Reading a designed interface: a small binder on a bacterial adhesin-like domain

The target is a surface-adhesin protein E-like domain-containing protein from the Pasteurellaceae, a family of Gram-negative bacteria, and the sequence used here may be one domain of it. The binder is a minibinder of 72 residues. Everything below, structures and outcomes alike, was computed from predicted complexes judged at their interfaces; nothing was measured.

Target sequence: MKKLLFVIIGLALSACSTPSQTKDEGVALTPPQKTEKGFIRLSPKSQYYVDGSSIWVDSEKKNLINFDTVINLHRGHHIYTEATDKVSRSIRQHKVLDCQTYRLTHIDSYIYSDFWGQGLVFMPKKQANRSVFLREGSSLGTIGQILCANYYKN

Starting binder sequence: EEEYEVKSLKGNTLTVTIKDNKLTYTFNGEEVESITVDDEELEEFKSSPLMRVYLHAMAEADDAEEVIEILN

This is the structural model for those sequences.
């Protein structure tokens, strides 16, 4: 009468499943909490900024204030063909404000591999130029008033 | 005809609907902007990373005004 008792101590391994992402998935990012020097935050709870160092006025078109907005992203996508380990981290948009009409024109938009509109650039082939009249009390509307007061002095 | 939806970490929902070369953006159930584009612009929007990047950026906006400002 031979009973072989095999005691098998199994370790239960918990496989961590990858968190489910939205349909248009990307790499989760943590935008910088501290505002970069020279940047102006446009909303208290968003990652939307004006790059204060980007402001300029053409000597021939003194009513037109050029500036860049920057968006630091919460989701990064692999869009850089020469650097496949890089992801999109920010969007930099060139805007023009007409201080006589308060018409805002979107000139172009570029997608950057670093926060604050820096690093490798993705340049879209074509972007439609769009214009809108800035709305009273909007974030860009408020900044637009400050920009025009400081740069449009004639 | 076509619809794309993104949800933000904050619980916002951004939707873009494409019909007859018109892109209609909805933020948390409210239409905020419509943009009519030509065929080349539409193809660039659909075939490039711009759709994914911009939809996620707008979904993380603080309010509908910020969505409009990102678009314009």
């Amino acid at each position: 009468m031979k009973k072989l008792l095999f005691v098998i101590i199994g370790l239960a391994l918990s496989a961590c499943s990858t968190p489910s992402q939205t349909k248009d998935e990307g790499v989760a990012l943590t935008p910088p909490q501290k505002t970069e020097k020279g940047f102006i935050r446009l909303s208290p709870k968003s990652q939307y900024y004006v790059d204060g160092s980007s402001i300029w006025v053409d000597s021939e078109k003194k009513n037109l204030i050029n500036f860049d907005t920057v968006i630091n992203l919460h989701r990064g996508h692999h869009i850089y063909t020469e650097a496949t380990d890089k992801v999109s981290r920010s969007i930099r948009q060139h805007k023009v404000l007409d201080c006589q009409t308060y018409r805002l024109t979107h000139i172009d938009s570029y997608i950057y591999s670093d926060f604050w509109g820096q690093g490798l650039v993705f340049m879209p082939k074509k972007q439609a130029n769009r214009s809108v009249f800035l709305r009273e009390g909007s974030s860009l509307g408020t900044i637009g008033q400050i920009l025009c007061a400081n740069y449009y002095k004639n | 005809e076509e619809e794309y939806e993104v949800k933000s970490l904050k619980g916002n929902t951004l939707t873009v609907t494409i019909k007859d070369n018109k892109l209609t953006y909805t933020f948390n159930g409210e239409e905020v902007e419509s943009i009519t584009v030509d065929d080349e612009e539409l193809e660039e929007f659909k075939s490039s990373p711009l759709m994914r990047v911009y939809l996620h950026a707008m979904a993380e906006a603080d309010d509908a005004e910020e969505v409009i400002e990102i678009l314009n």

The site on the target is mixed. Its strands offer greasy residues such as I91 and I111 beside the aromatic Y48. Positive charges surround them, among them K45, R75, K95, K125 and R130, and serines such as S43, S46, S109 and S138 add polar spots. The starting binder met this surface with strand 4, three helices and nearby loops. In its predicted pose, V53 and Y54 of helix 2 lay on the greasy strands, E33 paired with R130, and E66 and E69 of helix 3 reached Y48 and the serines. This starting binder was the first reference, and each design below is compared with the reference of its moment.

The first design combined I35E/D62N/E65D/E66P. It ranked far worse than the reference, which stayed in place. In the reference, I35 on strand 4 rested against the target's R130, D62 hydrogen-bonded to S43 and lay along K45, E65 touched S138, and E66 hydrogen-bonded to S46 and covered Y48. With the four changes the prediction settled on no definite pose. Proline has no polar side chain to replace E66's bond to S46, which may have contributed, but the changes were not separated.

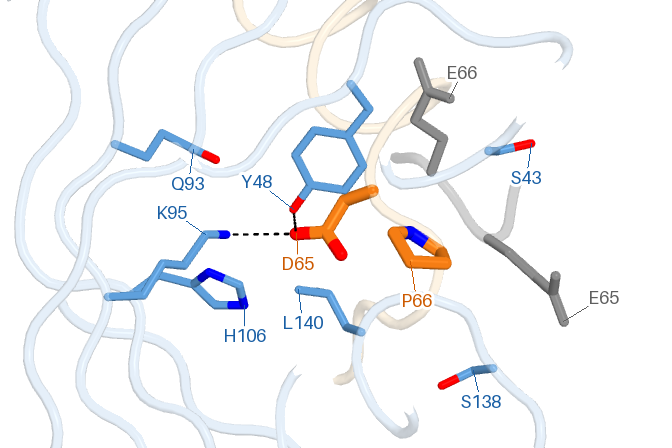
Close-up of E66P and E65D near the target's S43, Y48, S138 and L140, with the old side chain in gray, the new one in orange and the target's residues in blue. Each close-up shows one of several predicted models, with close polar atoms joined by dashes; the text goes by what most predictions agree on, which may be fewer bonds.

Next came Y54A/N72Q, which also ranked far worse and was not kept. Y54, in helix 2, had rested on I91 and hydrogen-bonded to S109; A54 only grazed I91. At the C-terminal end, Q72 kept its backbone bond to K95, added one to H106 and still lay on V132, but lost the side-chain bond to R130. The binder also shifted, and contacts from K10, R52 and E66 disappeared. Alanine has neither an aromatic ring nor a hydroxyl, a likely part of the loss.

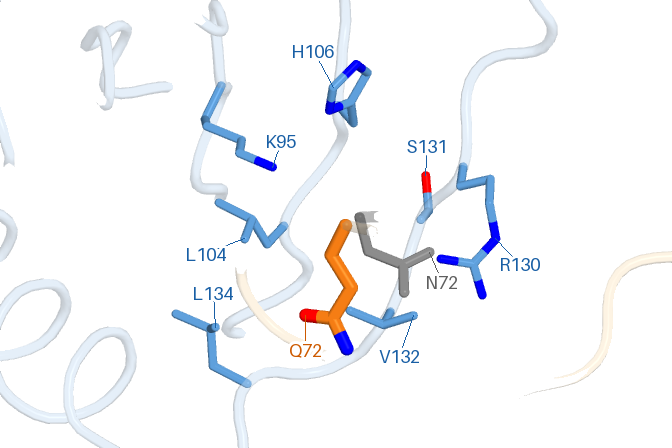
Close-up of N72Q near the target's K95, H106, R130 and V132.

The design R52K/E60P ranked far worse, and the reference was unchanged. Both residues sit in helix 2, where R52 had touched the target's D24 and H77 and E60 had rested on H74. No trustworthy pose remained to show what replaced those contacts. Lysine keeps the positive charge of arginine, whereas proline fits poorly inside a helix, so E60P may have done much of the harm. The pairing leaves that unproven.

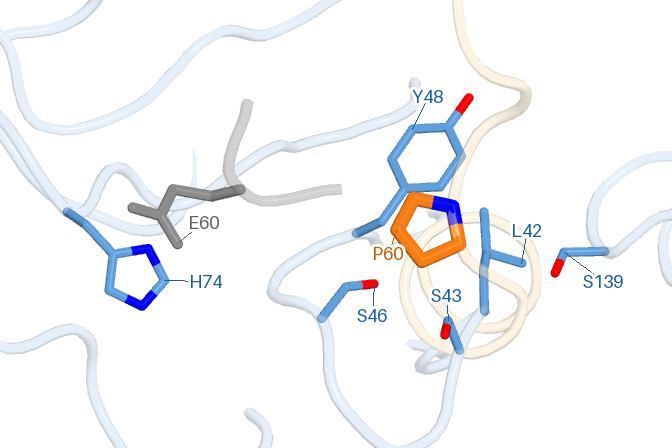
Close-up of E60P near the target's Y48 and H74, with the variant laid onto the earlier design's pose.

S34T/E66A followed. It was expected to be a far weaker binder, so the reference stood. Residue 34, on strand 4, had no steady target contact as serine or as threonine. A66 lost both the bond to S46 and the contact with Y48. The pose shifted: Y54 gained contact with S109, while R52 lost D24 and E69 lost its bond to the backbone of L140. Alanine is small and uncharged, and probably could not fill the role of glutamate here.

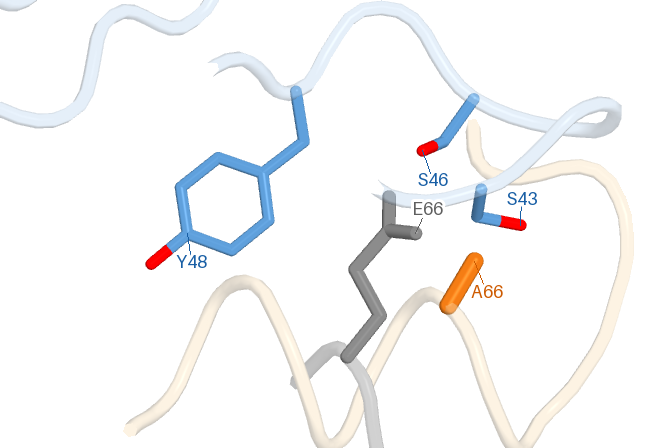
Close-up of E66A near the target's S43, S46 and Y48.

The design S34T/E60D/E66K/E69K ranked far worse and was set aside. D60 still touched H74 and gained a salt bridge with R75. K66 touched S46 but no longer Y48. K69 bonded to S43 and S139 and stayed against Y48, yet E69's bonds to S138 and to the backbones of K95 and L140 were gone. Away from the changes, K7, E41 and E44 gained contacts, while L9, K10 and D62 lost theirs. Two positive charges had replaced two negative ones near a surface that includes K45 and K95, a plausible source of repulsion.

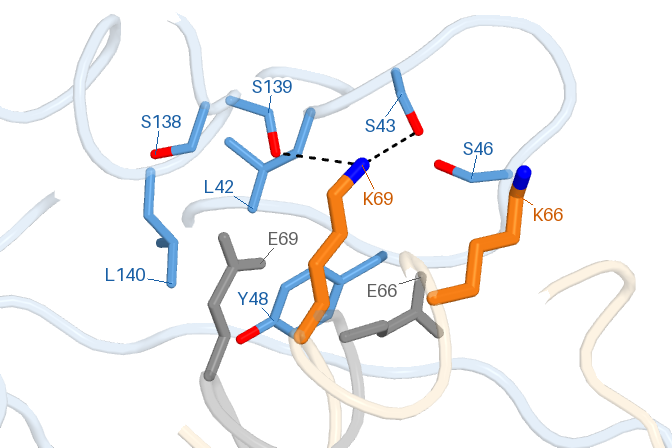
Close-up of E69K and E66K near the target's S43, S46, Y48, S138 and S139.

In E60A/E65Q, two glutamates lost their charge. The design ranked far worse, leaving the reference as it was. E60 had rested on H74 and E65, at the start of helix 3, on S138. No reliable pose emerged for the pair. Those two contacts were modest, and they do not explain so large a drop.

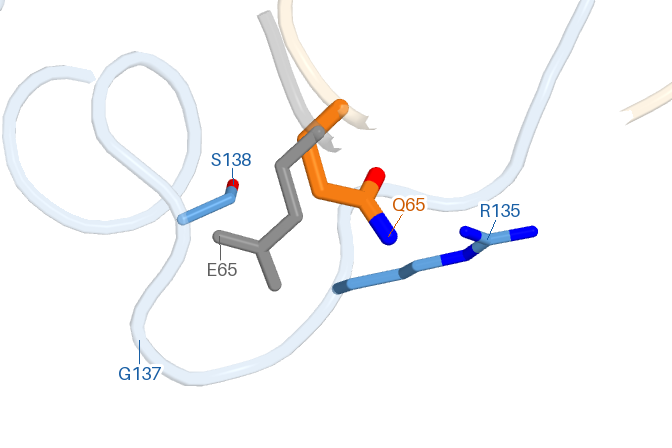
Close-up of E65Q near the target's R135, G137 and S138, with the variant laid onto the earlier design's pose.

I35Y/S47T/E60D/D63S ranked worse, though not by the largest margin, and was not carried forward. Y35 still lay against R130 and D60 still touched H74. Residues 47 and 63 had no steady target contact before or after. The pose moved and L9 lost its hold on H74, but the contacts otherwise say little about why the design fell behind.

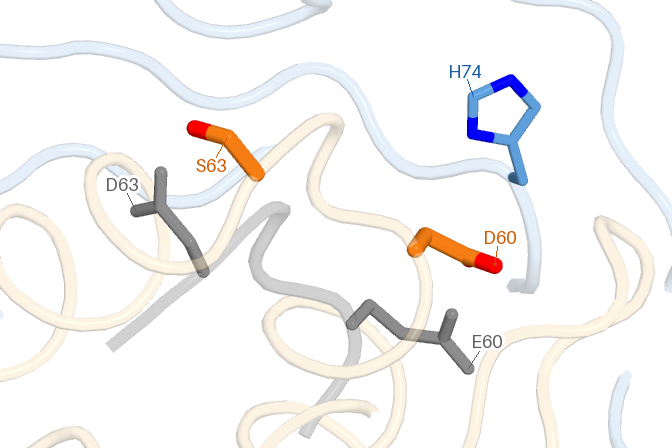
Close-up of E60D and D63S near the target's H74.

The design E44D/L55Y ranked far worse, so the reference remained. In helix 1, E44 had hydrogen-bonded to the backbone of K125. L55, in helix 2, had no steady contact with the target. The prediction gave no dependable pose. Aspartate keeps the charge of glutamate but is shorter, while tyrosine is larger and more polar than leucine; either could have mattered, and the contacts do not decide between them.

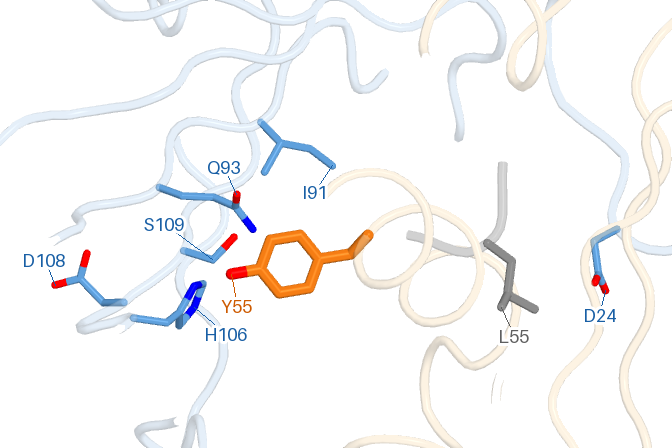
Close-up of L55Y near the target's D24, I91, Q93 and S109, with the variant laid onto the earlier design's pose.

K10R/I35A/H56M/E65T was expected to be a weaker binder, by a plain margin, and was dropped. R10 kept the bond to the backbone of K45 and also lay along that residue. A35 hardly reached R130, and T65 only brushed R135 and S138. M56 still touched R75 but lost H77 and the bond to the backbone of D24, while Y54 gained contact with S109. Methionine cannot readily replace the polar bonding of histidine, which may account for part of the loss.

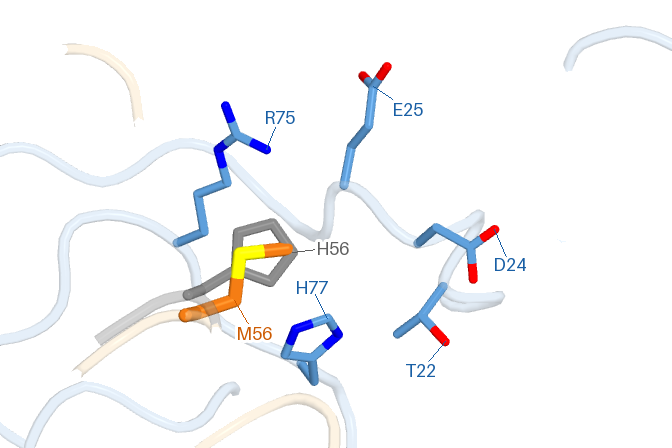
Close-up of H56M near the target's D24, R75 and H77.

With E60I/E66R the design ranked far worse, and the reference held. E60 had rested on H74, and E66 had linked to S46 and covered Y48. Neither new contact can be described, because no firm pose was predicted. R66 reversed the charge near K45, a likely problem, but E60I changed at the same time.

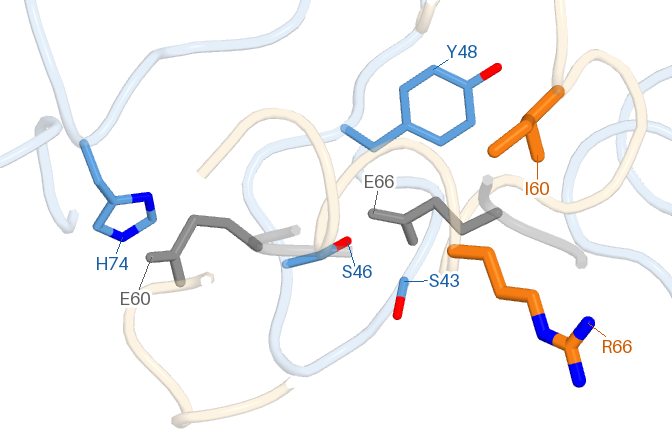
Close-up of E66R and E60I near the target's S43, S46, Y48 and H74, with the variant laid onto the earlier design's pose.

The design D62Q/E66Y ranked far worse and went no further. D62, in the loop before helix 3, had bonded to S43 and lain along K45; E66 had served S46 and Y48. Again the predicted pose was not credible. Both changes removed a negative charge from the side of the binder facing K45, which may have weakened the match.

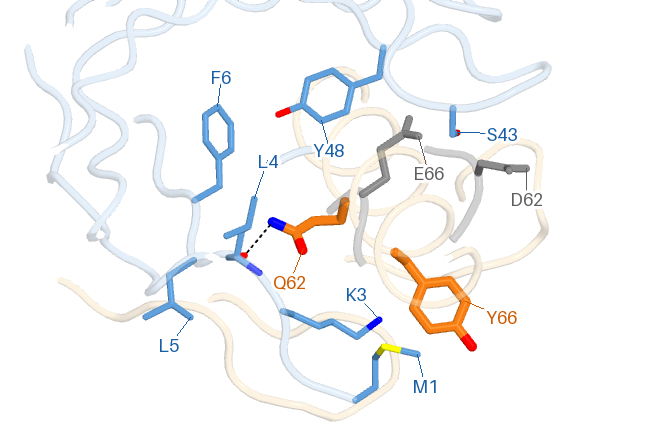
Close-up of E66Y and D62Q near the target's S43 and Y48, with M1, K3, L4, L5 and F6 also drawn.

E33Y/V53N/E60R/E69L ranked far worse, with no effect on the reference. E33 had formed a salt bridge with R130, V53 had rested on I91 and I111, E60 had touched H74, and E69 had held Y48, S138, S139 and L140. No settled pose survived. Polar asparagine suits the greasy patch under V53 less well than valine does, but three other contacting residues changed too, so the blame cannot be divided.

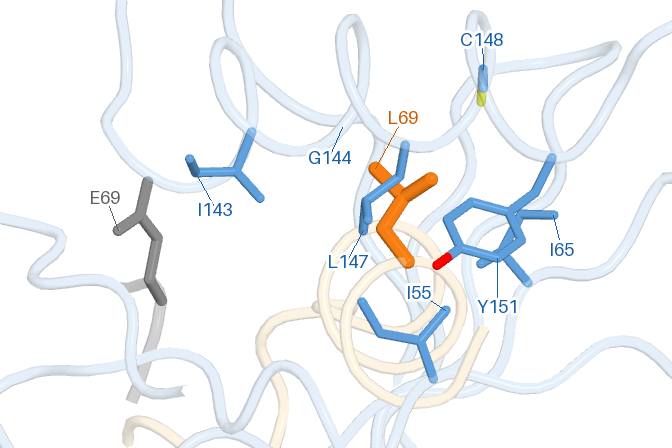
Close-up of E69L near the target's I55, I65, L147 and Y151, with the variant laid onto the earlier design's pose.

In I35S/E44R/V53K/E60A, all four positions had touched the target in the reference. The design ranked far worse and was rejected. I35 had met R130, E44 the backbone of K125, V53 the pair I91 and I111, and E60 the ring of H74. The prediction offered no clear pose in their place. A charged lysine against two isoleucines is a poor chemical match and may have contributed.

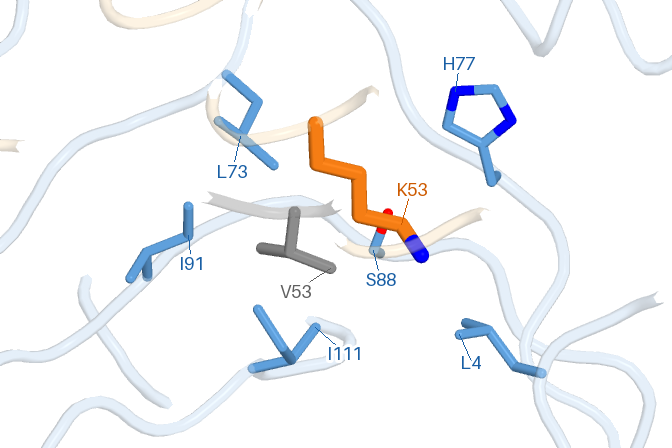
Close-up of V53K near the target's L73, H77, I91 and I111.

I35A/H56Y/E60M/I70K ranked far worse, and the reference did not change. Besides I35 and E60, it altered H56, which had bonded to the backbone of D24 and touched R75 and H77, and I70, which had rested on Y48 and I71 in helix 3. No convincing pose was found. Lysine at 70 would bring a positive charge to a largely greasy contact, one possible reason among four changes.

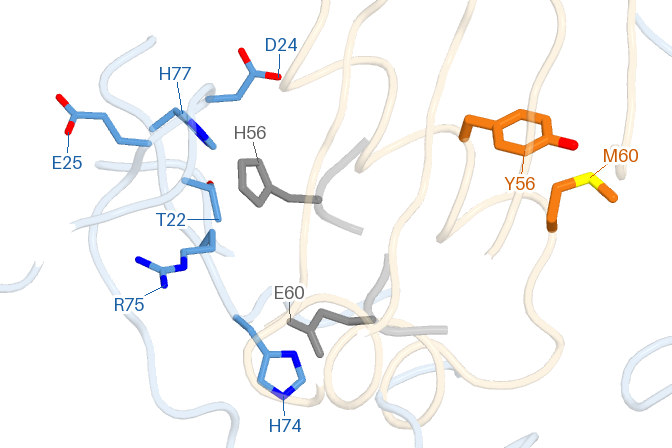
Close-up of H56Y and E60M near the target's D24, H74, R75 and H77, with the variant laid onto the earlier design's pose.

The design I35R/I68Y ranked better and became the new reference. R35 still lay along R130, although the two carry like charges. Residue 68, in helix 3, had made no steady target contact as isoleucine; as tyrosine it rested on V132 and R135. The pose shifted, E41 gained contact with Q127, and R52 lost D24. The like charges at 35 are not an obvious benefit, so the new contact of the larger, aromatic Y68 is the easier one to connect with the gain. The two changes were not tested apart.

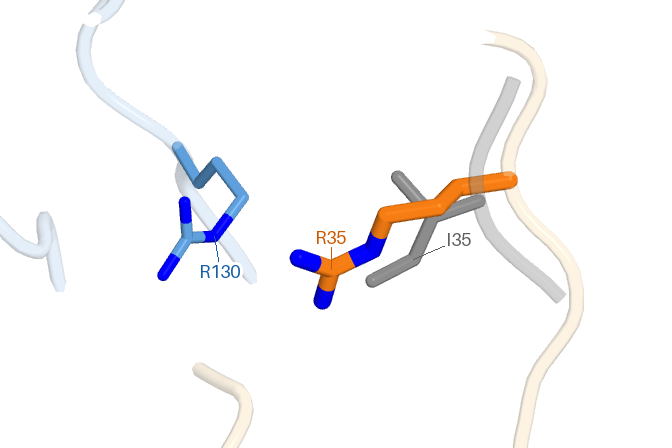
Close-up of I35R near the target's R130, with the old binder laid onto the new pose.

E1M/E44Y was then built on that reference. It was expected to be a stronger binder and took over as the reference. Residue 1, in the loop at the N-terminus, had no steady target contact before or after. In the shifted pose E44 had barely brushed K125 and Q127, whereas Y44 hydrogen-bonded to the backbone of K125 and lay along its side chain. A larger aromatic residue that can still hydrogen-bond plausibly suits this spot, though E1M was not tested alone.

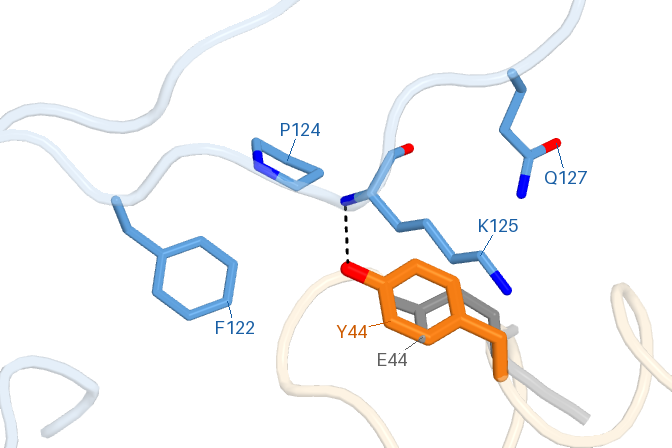
Close-up of E44Y near the target's F122, P124, K125 and Q127.

The design Y25F/T26S/E41L/L50A ranked better and became the reference in turn. Residues 25 and 26, on strand 3, had no steady target contact in either form. L41 kept its contact with Q127 but gave up a salt bridge with R130, which E33 now made instead. A50 rested on F122, where L50 had rested on P124. V53 gained contact with S88, Y54 gained a bond to the backbone of S109, and R52 lost H77. With R130 still paired, losing the charge at 41 may have cost little, but the gain cannot be assigned to any one change.

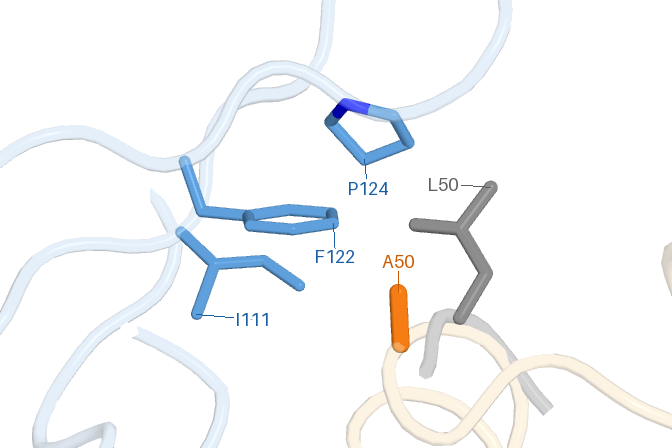
Close-up of L50A near the target's I111, F122 and P124.

R35D/Y68L revisited two positions already changed. It ranked worse, and the reference was kept. D35 made no steady contact with R130, despite its opposite charge. L68 moved from R135 to V132. In the shifted pose R52 regained H77, E69 bonded to Y48, and the backbones of N72 and H106 became linked, yet these gains did not make up the difference. Both new side chains are smaller than those they replaced, which may explain the lost contacts with the two arginines.

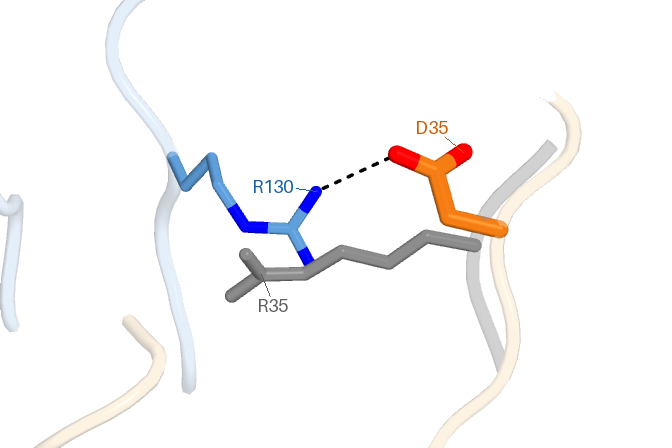
Close-up of R35D near the target's R130.

The next design, Y44R/R52I/E60A/Y68I, ranked far worse and left the reference untouched. R44 only grazed K125 and K126, losing the bond to the backbone of K125. I52 touched H77 more firmly than R52 had. A60 barely met H74, and I68 exchanged R135 for a faint touch on V132. P49 gained F122 and A50 gained P124, but Y54 lost its bond to the backbone of S109. Arginine beside two lysines brings like charges together, a probable part of the loss.

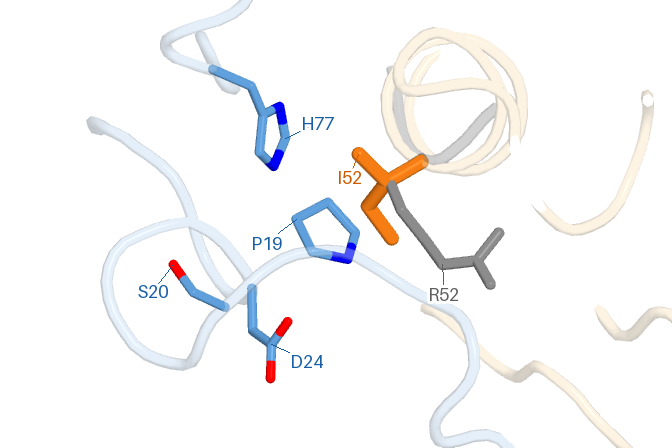
Close-up of R52I near the target's P19, S20, D24 and H77.

The best design overall was therefore the one completed by Y25F/T26S/E41L/L50A, which also carried I35R/I68Y and E1M/E44Y. It ranked far better than the starting binder, and its interface was predicted with confidence. Whether it binds in reality is unknown.

Best binder sequence: MEEYEVKSLKGNTLTVTIKDNKLTFSFNGEEVESRTVDDELLEYFKSSPAMRVYLHAMAEADDAEEVYEILN

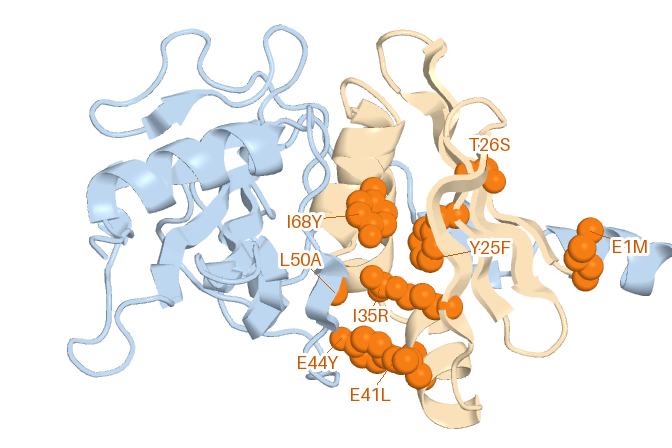
The whole final complex, with the target in pale blue, the binder in pale orange and the side chains that differ from the start shown as orange spheres.

Taken together, the predictions favor a binder that matches three kinds of surface. On the greasy strands around I91 and I111, they favor a compact greasy residue at 53 and an aromatic one with a hydroxyl at 54, which can also bond to S109. Asparagine or lysine at 53 and alanine at 54 appeared only in designs that ranked far worse. Position 70 belongs to the same theme: isoleucine rests on I71, and lysine there went with a large loss.

Where the target presents K45, Y48 and its serines, the predictions favor acidic side chains at 62, 66 and 69. Position 66 gives the most consistent signal: proline, alanine, lysine, arginine and tyrosine all came with far worse ranks, though never alone. Glutamate at 33 suits R130, and histidine at 56 suits the neighborhood of D24, R75 and H77. Glutamate at 60 was never replaced in a design that ranked better, but its single contact with H74 does not show why.

Along the edge formed by K125, R130 and R135, the better designs carried tyrosine at 44 and 68, and arginine was a poor companion for the lysines near 44. Arginine at 35 needs more caution. It was present in the better designs, and the other residues tried there were not, but it faces a like charge and always changed together with residue 68. Leucine at 41 and alanine at 50 were likewise accepted only as part of a group.

What the predictions advise against is positive charge facing the target's lysines, polar or charged residues on its greasy strands, and small side chains where a larger one was making contact. Most of these lessons come from changes made together, so they are best treated as starting points for single-change tests.